# Substitutions in a minibinder against UPF0434 protein Mnod_1613

A leucine on a short helix, cradled by side chains from the binder's first and fourth helices, stood out at the modelled binding site on UPF0434 protein Mnod_1613 from Methylobacterium nodulans. Around it lay a largely hydrophobic surface with charged edges.

Target sequence: MADMPSVEPTRIDPKLLELLVCPLTKGRLEYDSARQELISRSAKLAYPIRDGIPIMLPEEARPLAD

Starting design, a 79-residue helical minibinder: SSDDDELIEILRKLAKNPRFRKVARRIAETILETGSVAAAAEAAEEAEEEEPAITINVTRIALRLGPRFAEEYREIINQ

Here is the predicted structure of the unmutated complex.
Amino acid sequence: MADMPSVEPTRIDPKLLELLVCPLTKGRLEYDSARQELISRSAKLAYPIRDGIPIMLPEEARPLAD
Amino acid sequence: SSDDDELIEILRKLAKNPRFRKVARRIAETILETGSVAAAAEAAEEAEEEEPAITINVTRIALRLGPRFAEEYREIINQ
Repeated sequence: MADMPSVEPTRIDPKLLELLVCPLTKGRLEYDSARQELISRSAKLAYPIRDGIPIMLPEEARPLAD
Repeated sequence: SSDDDELIEILRKLAKNPRFRKVARRIAETILETGSVAAAAEAAEEAEEEEPAITINVTRIALRLGPRFAEEYREIINQ
């Protein structure tokens, strides 16, 4: 029921995500709308989005388990 | 375009972070001084000793927005 893209927490456009890069690897970021994170698979980090603000800092990122 | 409008809104939100604002201000001022977004982005990357992680993405935003980056950010930072 919360999969409507017009809702504010999920308004980050995927094309804009292609503009932003992982600051460690310059790799592509993936948007996880459920977790409100930008995933860098190349760095194995998930950068948080807080109040619609992408925090593109490695020291704030969650390490990916795997 | 509408993609640019959304990017400007993201820029406004990022400017609430003082570390981001400092980098964005330096880039915007260089754009205003030189008239060249590409020159400002190149100079910022050469001088990115303090915030290299922020500078990488700020320069990419500036290149996408072009002159609007400086215009929009100047209004934001004067608040």

All structures and binding outcomes here were computed, not measured. Each variant was built on the current lead, initially the starting design.

## Leu7→Ile, Leu14→Ile and Arg19→Asn

In binder helix 1, Leu7 touched target Leu16 and Leu19, and Leu14 touched target Ile53 and Pro54. Arg19, in helix 2, lay against target Leu57 and formed a salt bridge with Glu59. Predicted outcome: likely looser than the current lead. No reliable pose emerged. Losing the salt bridge or reshaping the leucines could have been responsible, but the effects were not separated.

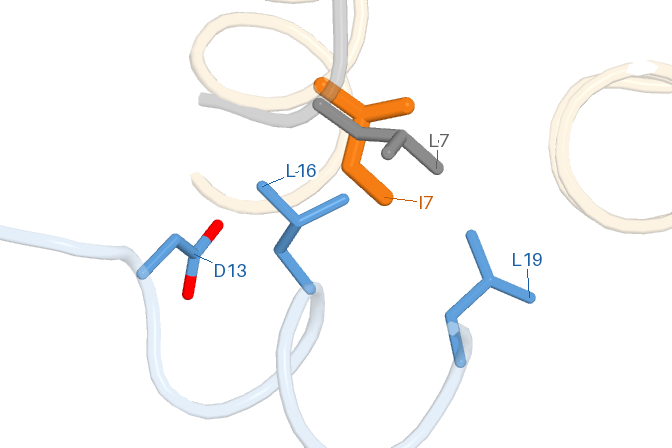
Binder Leu7→Ile, with the old side chain gray, the new one orange, and target Asp13, Leu16 and Leu19 blue. Each close-up shows one of several predicted models, with close polar atoms joined by dashes; the text goes by what most predictions agree on, which may be fewer bonds.

## Gln79→Asn

Gln79, at the binder's C-terminus, had no stable target contact. The variant was predicted to be as good a binder as the current lead and was not kept. The shorter amide also stayed out of the interface.

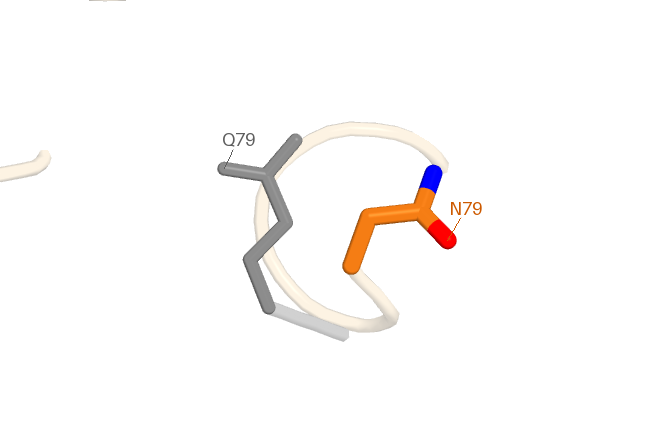
Binder Gln79→Asn, with no target residue nearby.

## Ala38→Glu, Ala47→Leu and Ala70→Gly

These alanines, in binder helices 3 and 5, lay outside the interface. The modelled grip was no tighter or looser than before, so the lead stayed. The new side chains found no partners, and added contacts elsewhere, including binder Ile56 against target Val21 and Lys26, brought no evident benefit.

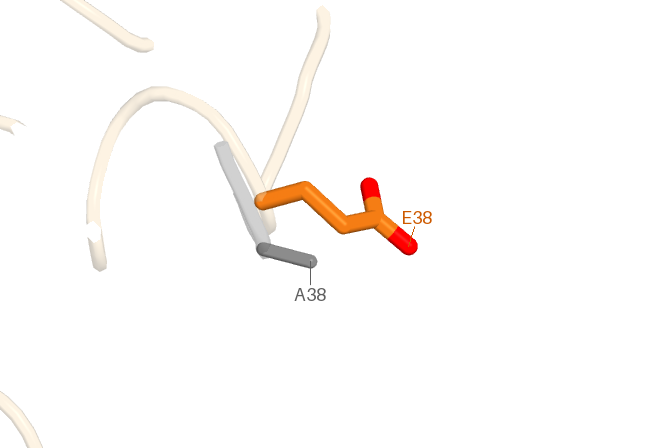
Binder Ala38→Glu, with no target residue nearby.

## Glu6→Lys

Glu6, in binder helix 1, sat near the like-charged target Asp13. With lysine in place, the binder matched the current lead in prediction and was set aside. Lys6 only grazed target Arg11 and Asp13, suggesting that reversing the charge was not enough.

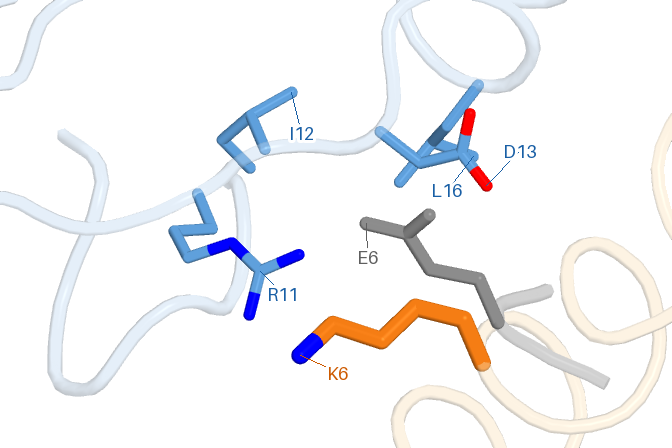
Binder Glu6→Lys beside target Arg11, Ile12, Asp13 and Leu16.

## Ile61→Leu, Tyr73→Phe and Arg74→Lys

Ile61, in binder helix 4, rested on target Leu19 and Leu20, while Tyr73 and Arg74, in helix 5, had no lasting target contact. Predicted outcome: likely tighter than the current lead. All three substitutions were carried forward. Leu61 retained only target Leu19 and the other two stayed unengaged, so the contacts did not explain the gain.

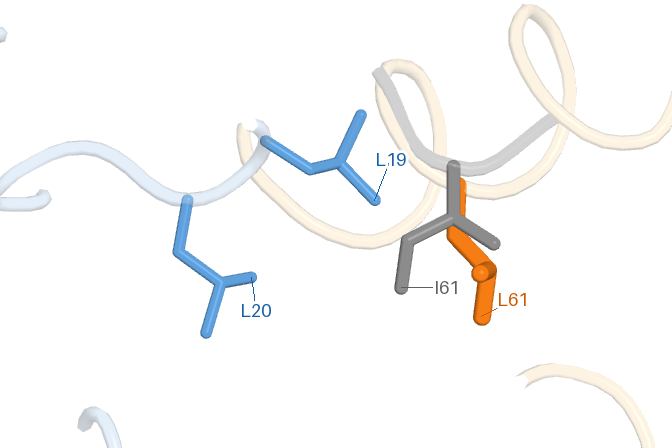
Binder Ile61→Leu beside target Leu19 and Leu20.

## Asn17→Leu

Asn17, in the loop after binder helix 1, had no consistent target partner. The variant was computed to be a better binder than the current lead and replaced it. Leu17 settled against target Ile53, probably extending the hydrophobic interface in a way the polar amide could not.

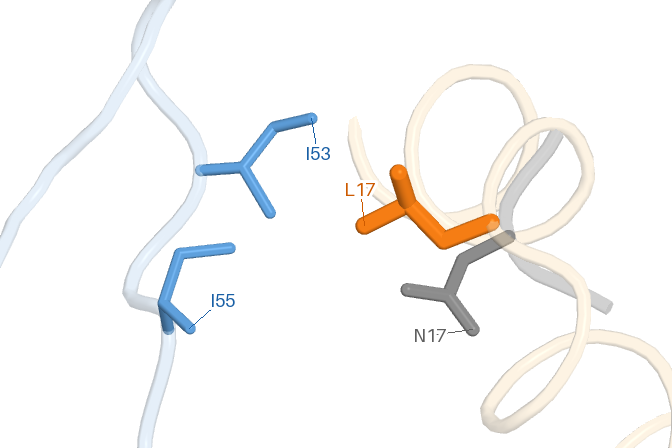
Binder Asn17→Leu beside target Ile53 and Ile55.

## Glu6→Asp, Arg19→Gly and Glu75→Ser

Binder Glu6 lay against target Asp13, binder Arg19 held target Leu57 and Glu59, and Glu75, in helix 5, was outside the interface. The predicted grip was far looser than before, without a dependable pose. Glycine could supply neither arginine's charge nor its packing and may have destabilized helix 2, although the other substitutions could have contributed.

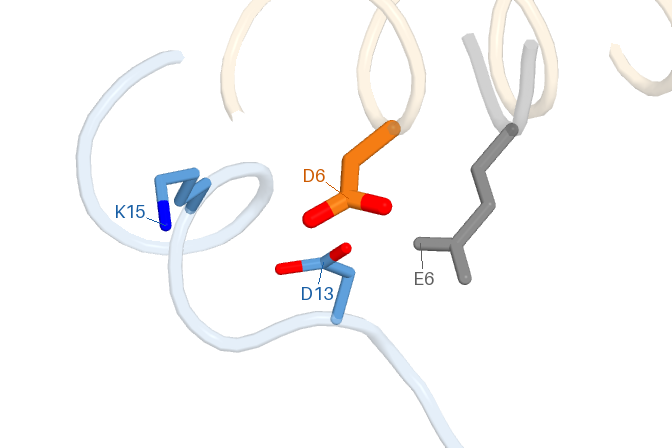
Binder Glu6→Asp beside target Asp13 and Lys15.

## Ile10→Thr

Ile10, in binder helix 1, touched target Leu16. With threonine there, the binder was expected to match the current lead and was not retained. Thr10, also β-branched, still reached Leu16. Elsewhere, binder Glu6 gained a salt bridge to target Arg11 while binder Leu61 left target Leu19, shifts that may have offset each other.

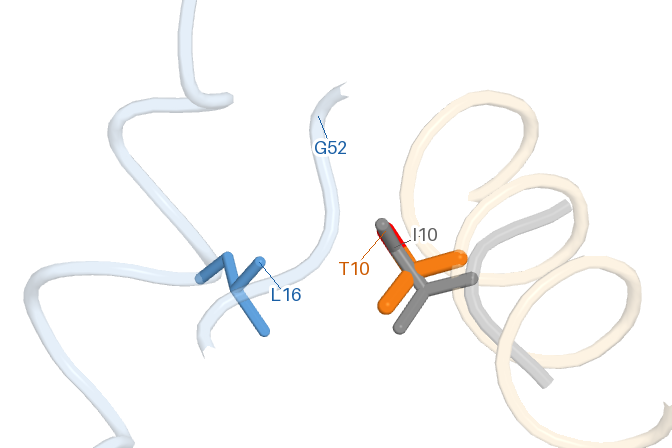
Binder Ile10→Thr beside target Leu16 and Gly52.

## Glu6→Asp, Pro52→Gly and Asn57→Ile

Binder Glu6 adjoined target Asp13. In helix 4, Pro52 had no regular partner, while Asn57 touched target Leu20 and hydrogen-bonded to the Val21 backbone. Predicted outcome: likely far looser than the current lead. The complex could not be modelled confidently. Isoleucine's side chain cannot form that hydrogen bond, a plausible cause, though Glu6→Asp had also appeared in an earlier large loss.

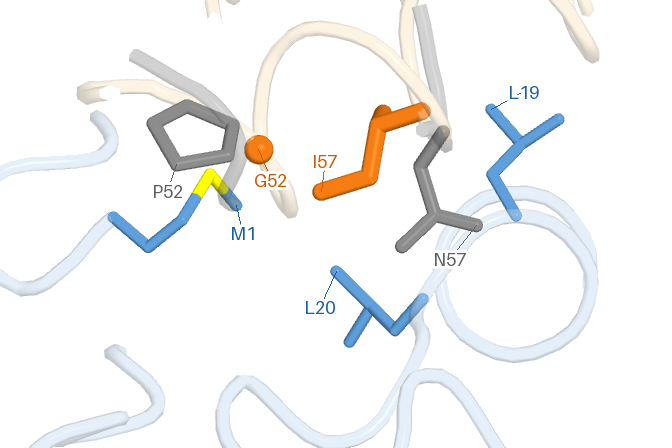
Binder Asn57→Ile and Pro52→Gly, with the old binder overlaid on the new pose, near target Met1, Leu19 and Leu20.

## Arg19→Lys

Binder Arg19 lay along target Leu57 and paired with Glu59. The variant was predicted to be a far worse binder than the current lead. Lys19 merely brushed Glu59, and helix 1 contacts shifted, with binder Lys13 losing a hydrogen bond to the target Asp51 backbone. Positive charge alone seemed insufficient: arginine's reach and broad guanidinium group probably mattered.

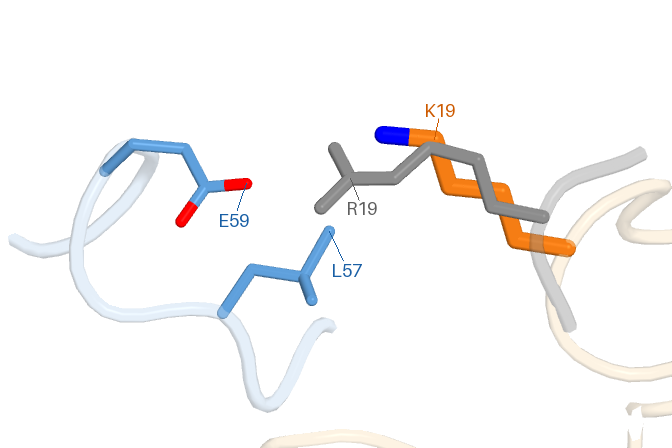
Binder Arg19→Lys beside target Leu57 and Glu59.

## Glu6→Tyr

Binder Glu6 still pressed against target Asp13, acid beside acid. The variant's modelled grip was tighter than before, and it became the current lead. Tyr6 hydrogen-bonded to the Asp13 backbone and lay against target Asp13 and Leu16. Since lysine had removed the repulsion in an earlier lead without benefit, the ring's packing and the hydrogen bond likely made the difference.

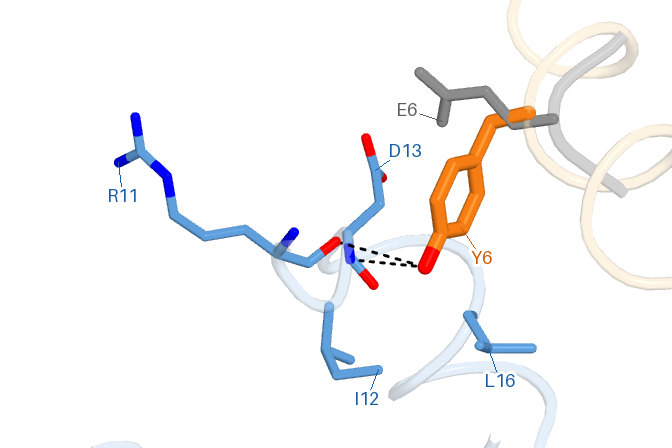
Binder Glu6→Tyr beside target Arg11, Ile12, Asp13 and Leu16.

## Arg60→Val

Arg60, in binder helix 4, hydrogen-bonded to the target Leu19 backbone and lay across Leu19 and Val21. With valine in place, the binder fell far below the current lead in prediction, and its placement was uncertain. Valine presumably lacked both the reach and the hydrogen-bond donor needed here.

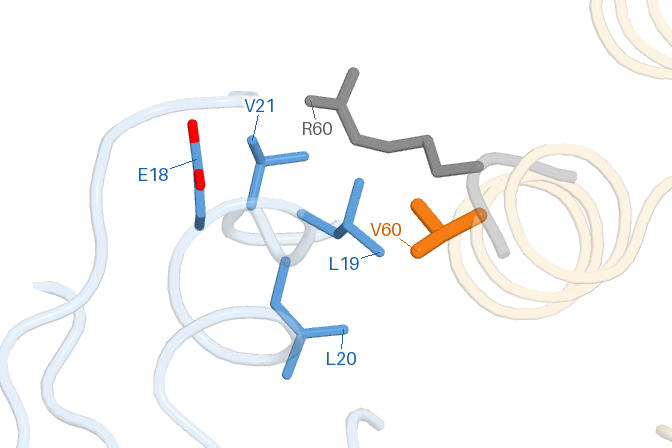
Binder Arg60→Val beside target Glu18, Leu19, Leu20 and Val21.

## Arg64→Glu

Arg64, a turn further along binder helix 4, only skimmed target Lys15 and Leu19. Predicted outcome: likely on par with the current lead, which stayed. Glu64 rested on target Leu19, binder Ile56 gained contacts, and binder Leu7 lost target Leu16. This peripheral position appeared to accept either charge.

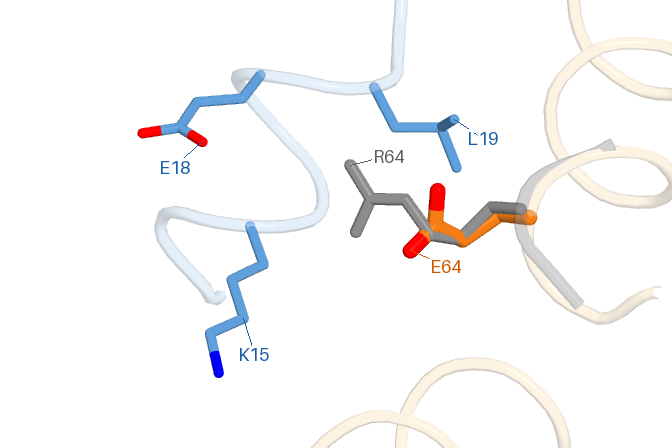
Binder Arg64→Glu beside target Lys15, Glu18 and Leu19.

## Leu61→Ile

This substitution restored the original residue where binder Leu61 touched target Leu19. The variant was computed to bind as well as the current lead and was not adopted. Ile61 scarcely reached Leu19, but binder Leu7 and Arg64 moved onto it, while Tyr6 lost its hydrogen bond. The tie suggested that Leu61 alone might not explain the earlier gain.

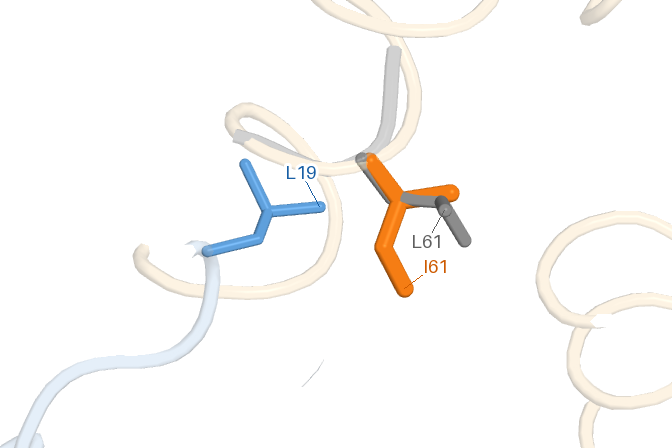
Binder Leu61→Ile beside target Leu19.

## Ala53→Thr

Ala53, early in binder helix 4, sat against target Pro23. The predicted grip was far looser than before, and no trustworthy pose was found. The larger, branched threonine probably did not fit a space suited to a methyl group.

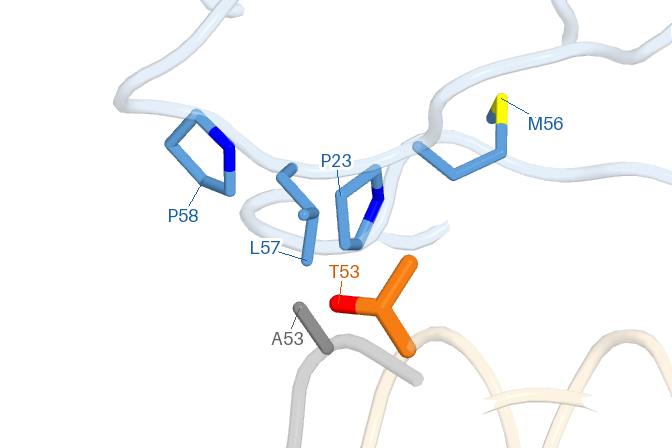
Binder Ala53→Thr beside target Pro23, Met56, Leu57 and Pro58.

## Lys13→Tyr

Lys13, in binder helix 1, ran along target Ile53 and hydrogen-bonded to the Asp51 backbone. With tyrosine in place, the binder was predicted to underperform the current lead by a wide margin, with no convincing pose. A rigid ring likely could not follow the flexible lysine's path.

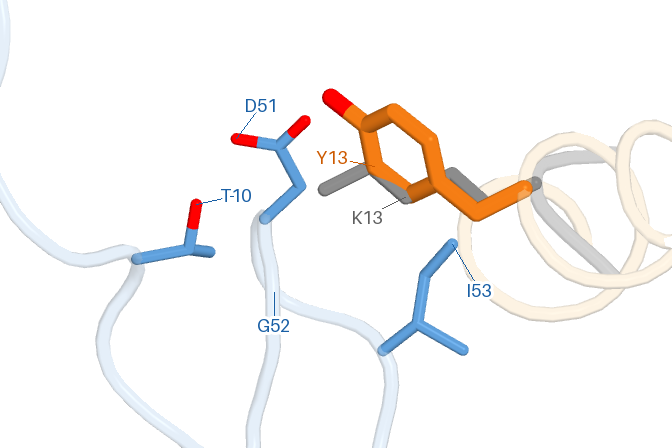
Binder Lys13→Tyr beside target Thr10, Asp51, Gly52 and Ile53.

## The final design

The best design carried Glu6→Tyr, Asn17→Leu, Ile61→Leu, Tyr73→Phe and Arg74→Lys. It was predicted to bind far better than the start, with a confidently modelled interface.

Final sequence: SSDDDYLIEILRKLAKLPRFRKVARRIAETILETGSVAAAAEAAEEAEEEEPAITINVTRLALRLGPRFAEEFKEIINQ

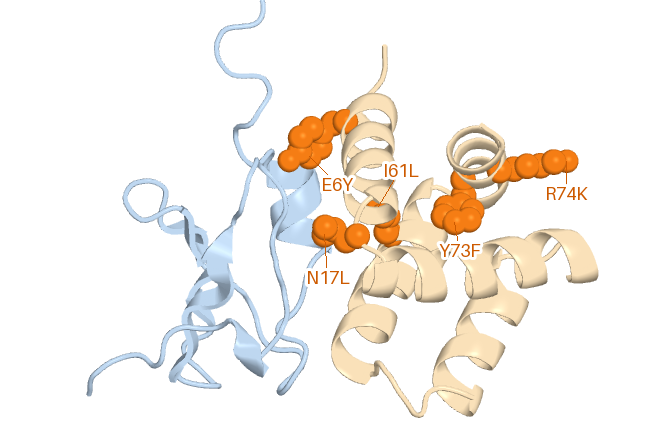
The final complex, with the target pale blue, the binder pale orange and the substituted side chains as orange spheres.

## What the target wanted

The predictions favored hydrophobic cover for target Leu16, Leu19, Ile53 and Leu57, supplied by binder Leu7, Ile10, Leu14, Phe20, Ile54 and Leu61. Tyrosine at binder position 6 helped, as did leucine at 17, although the latter's Ile53 contact did not persist in the final model.

They also favored side chains that both packed and made polar bonds: binder Arg19 to target Glu59, and binder Tyr6, Lys13, Arg60 and, less certainly, Asn57 to the target backbone. Binder position 53 appeared to need a small residue against target Pro23.

The substitutions to avoid were lysine at binder position 19, valine at 60, threonine at 53 and tyrosine at 13, each of which alone caused a large predicted loss. Positions 10, 61, 64 and 79 tolerated the alternatives tried.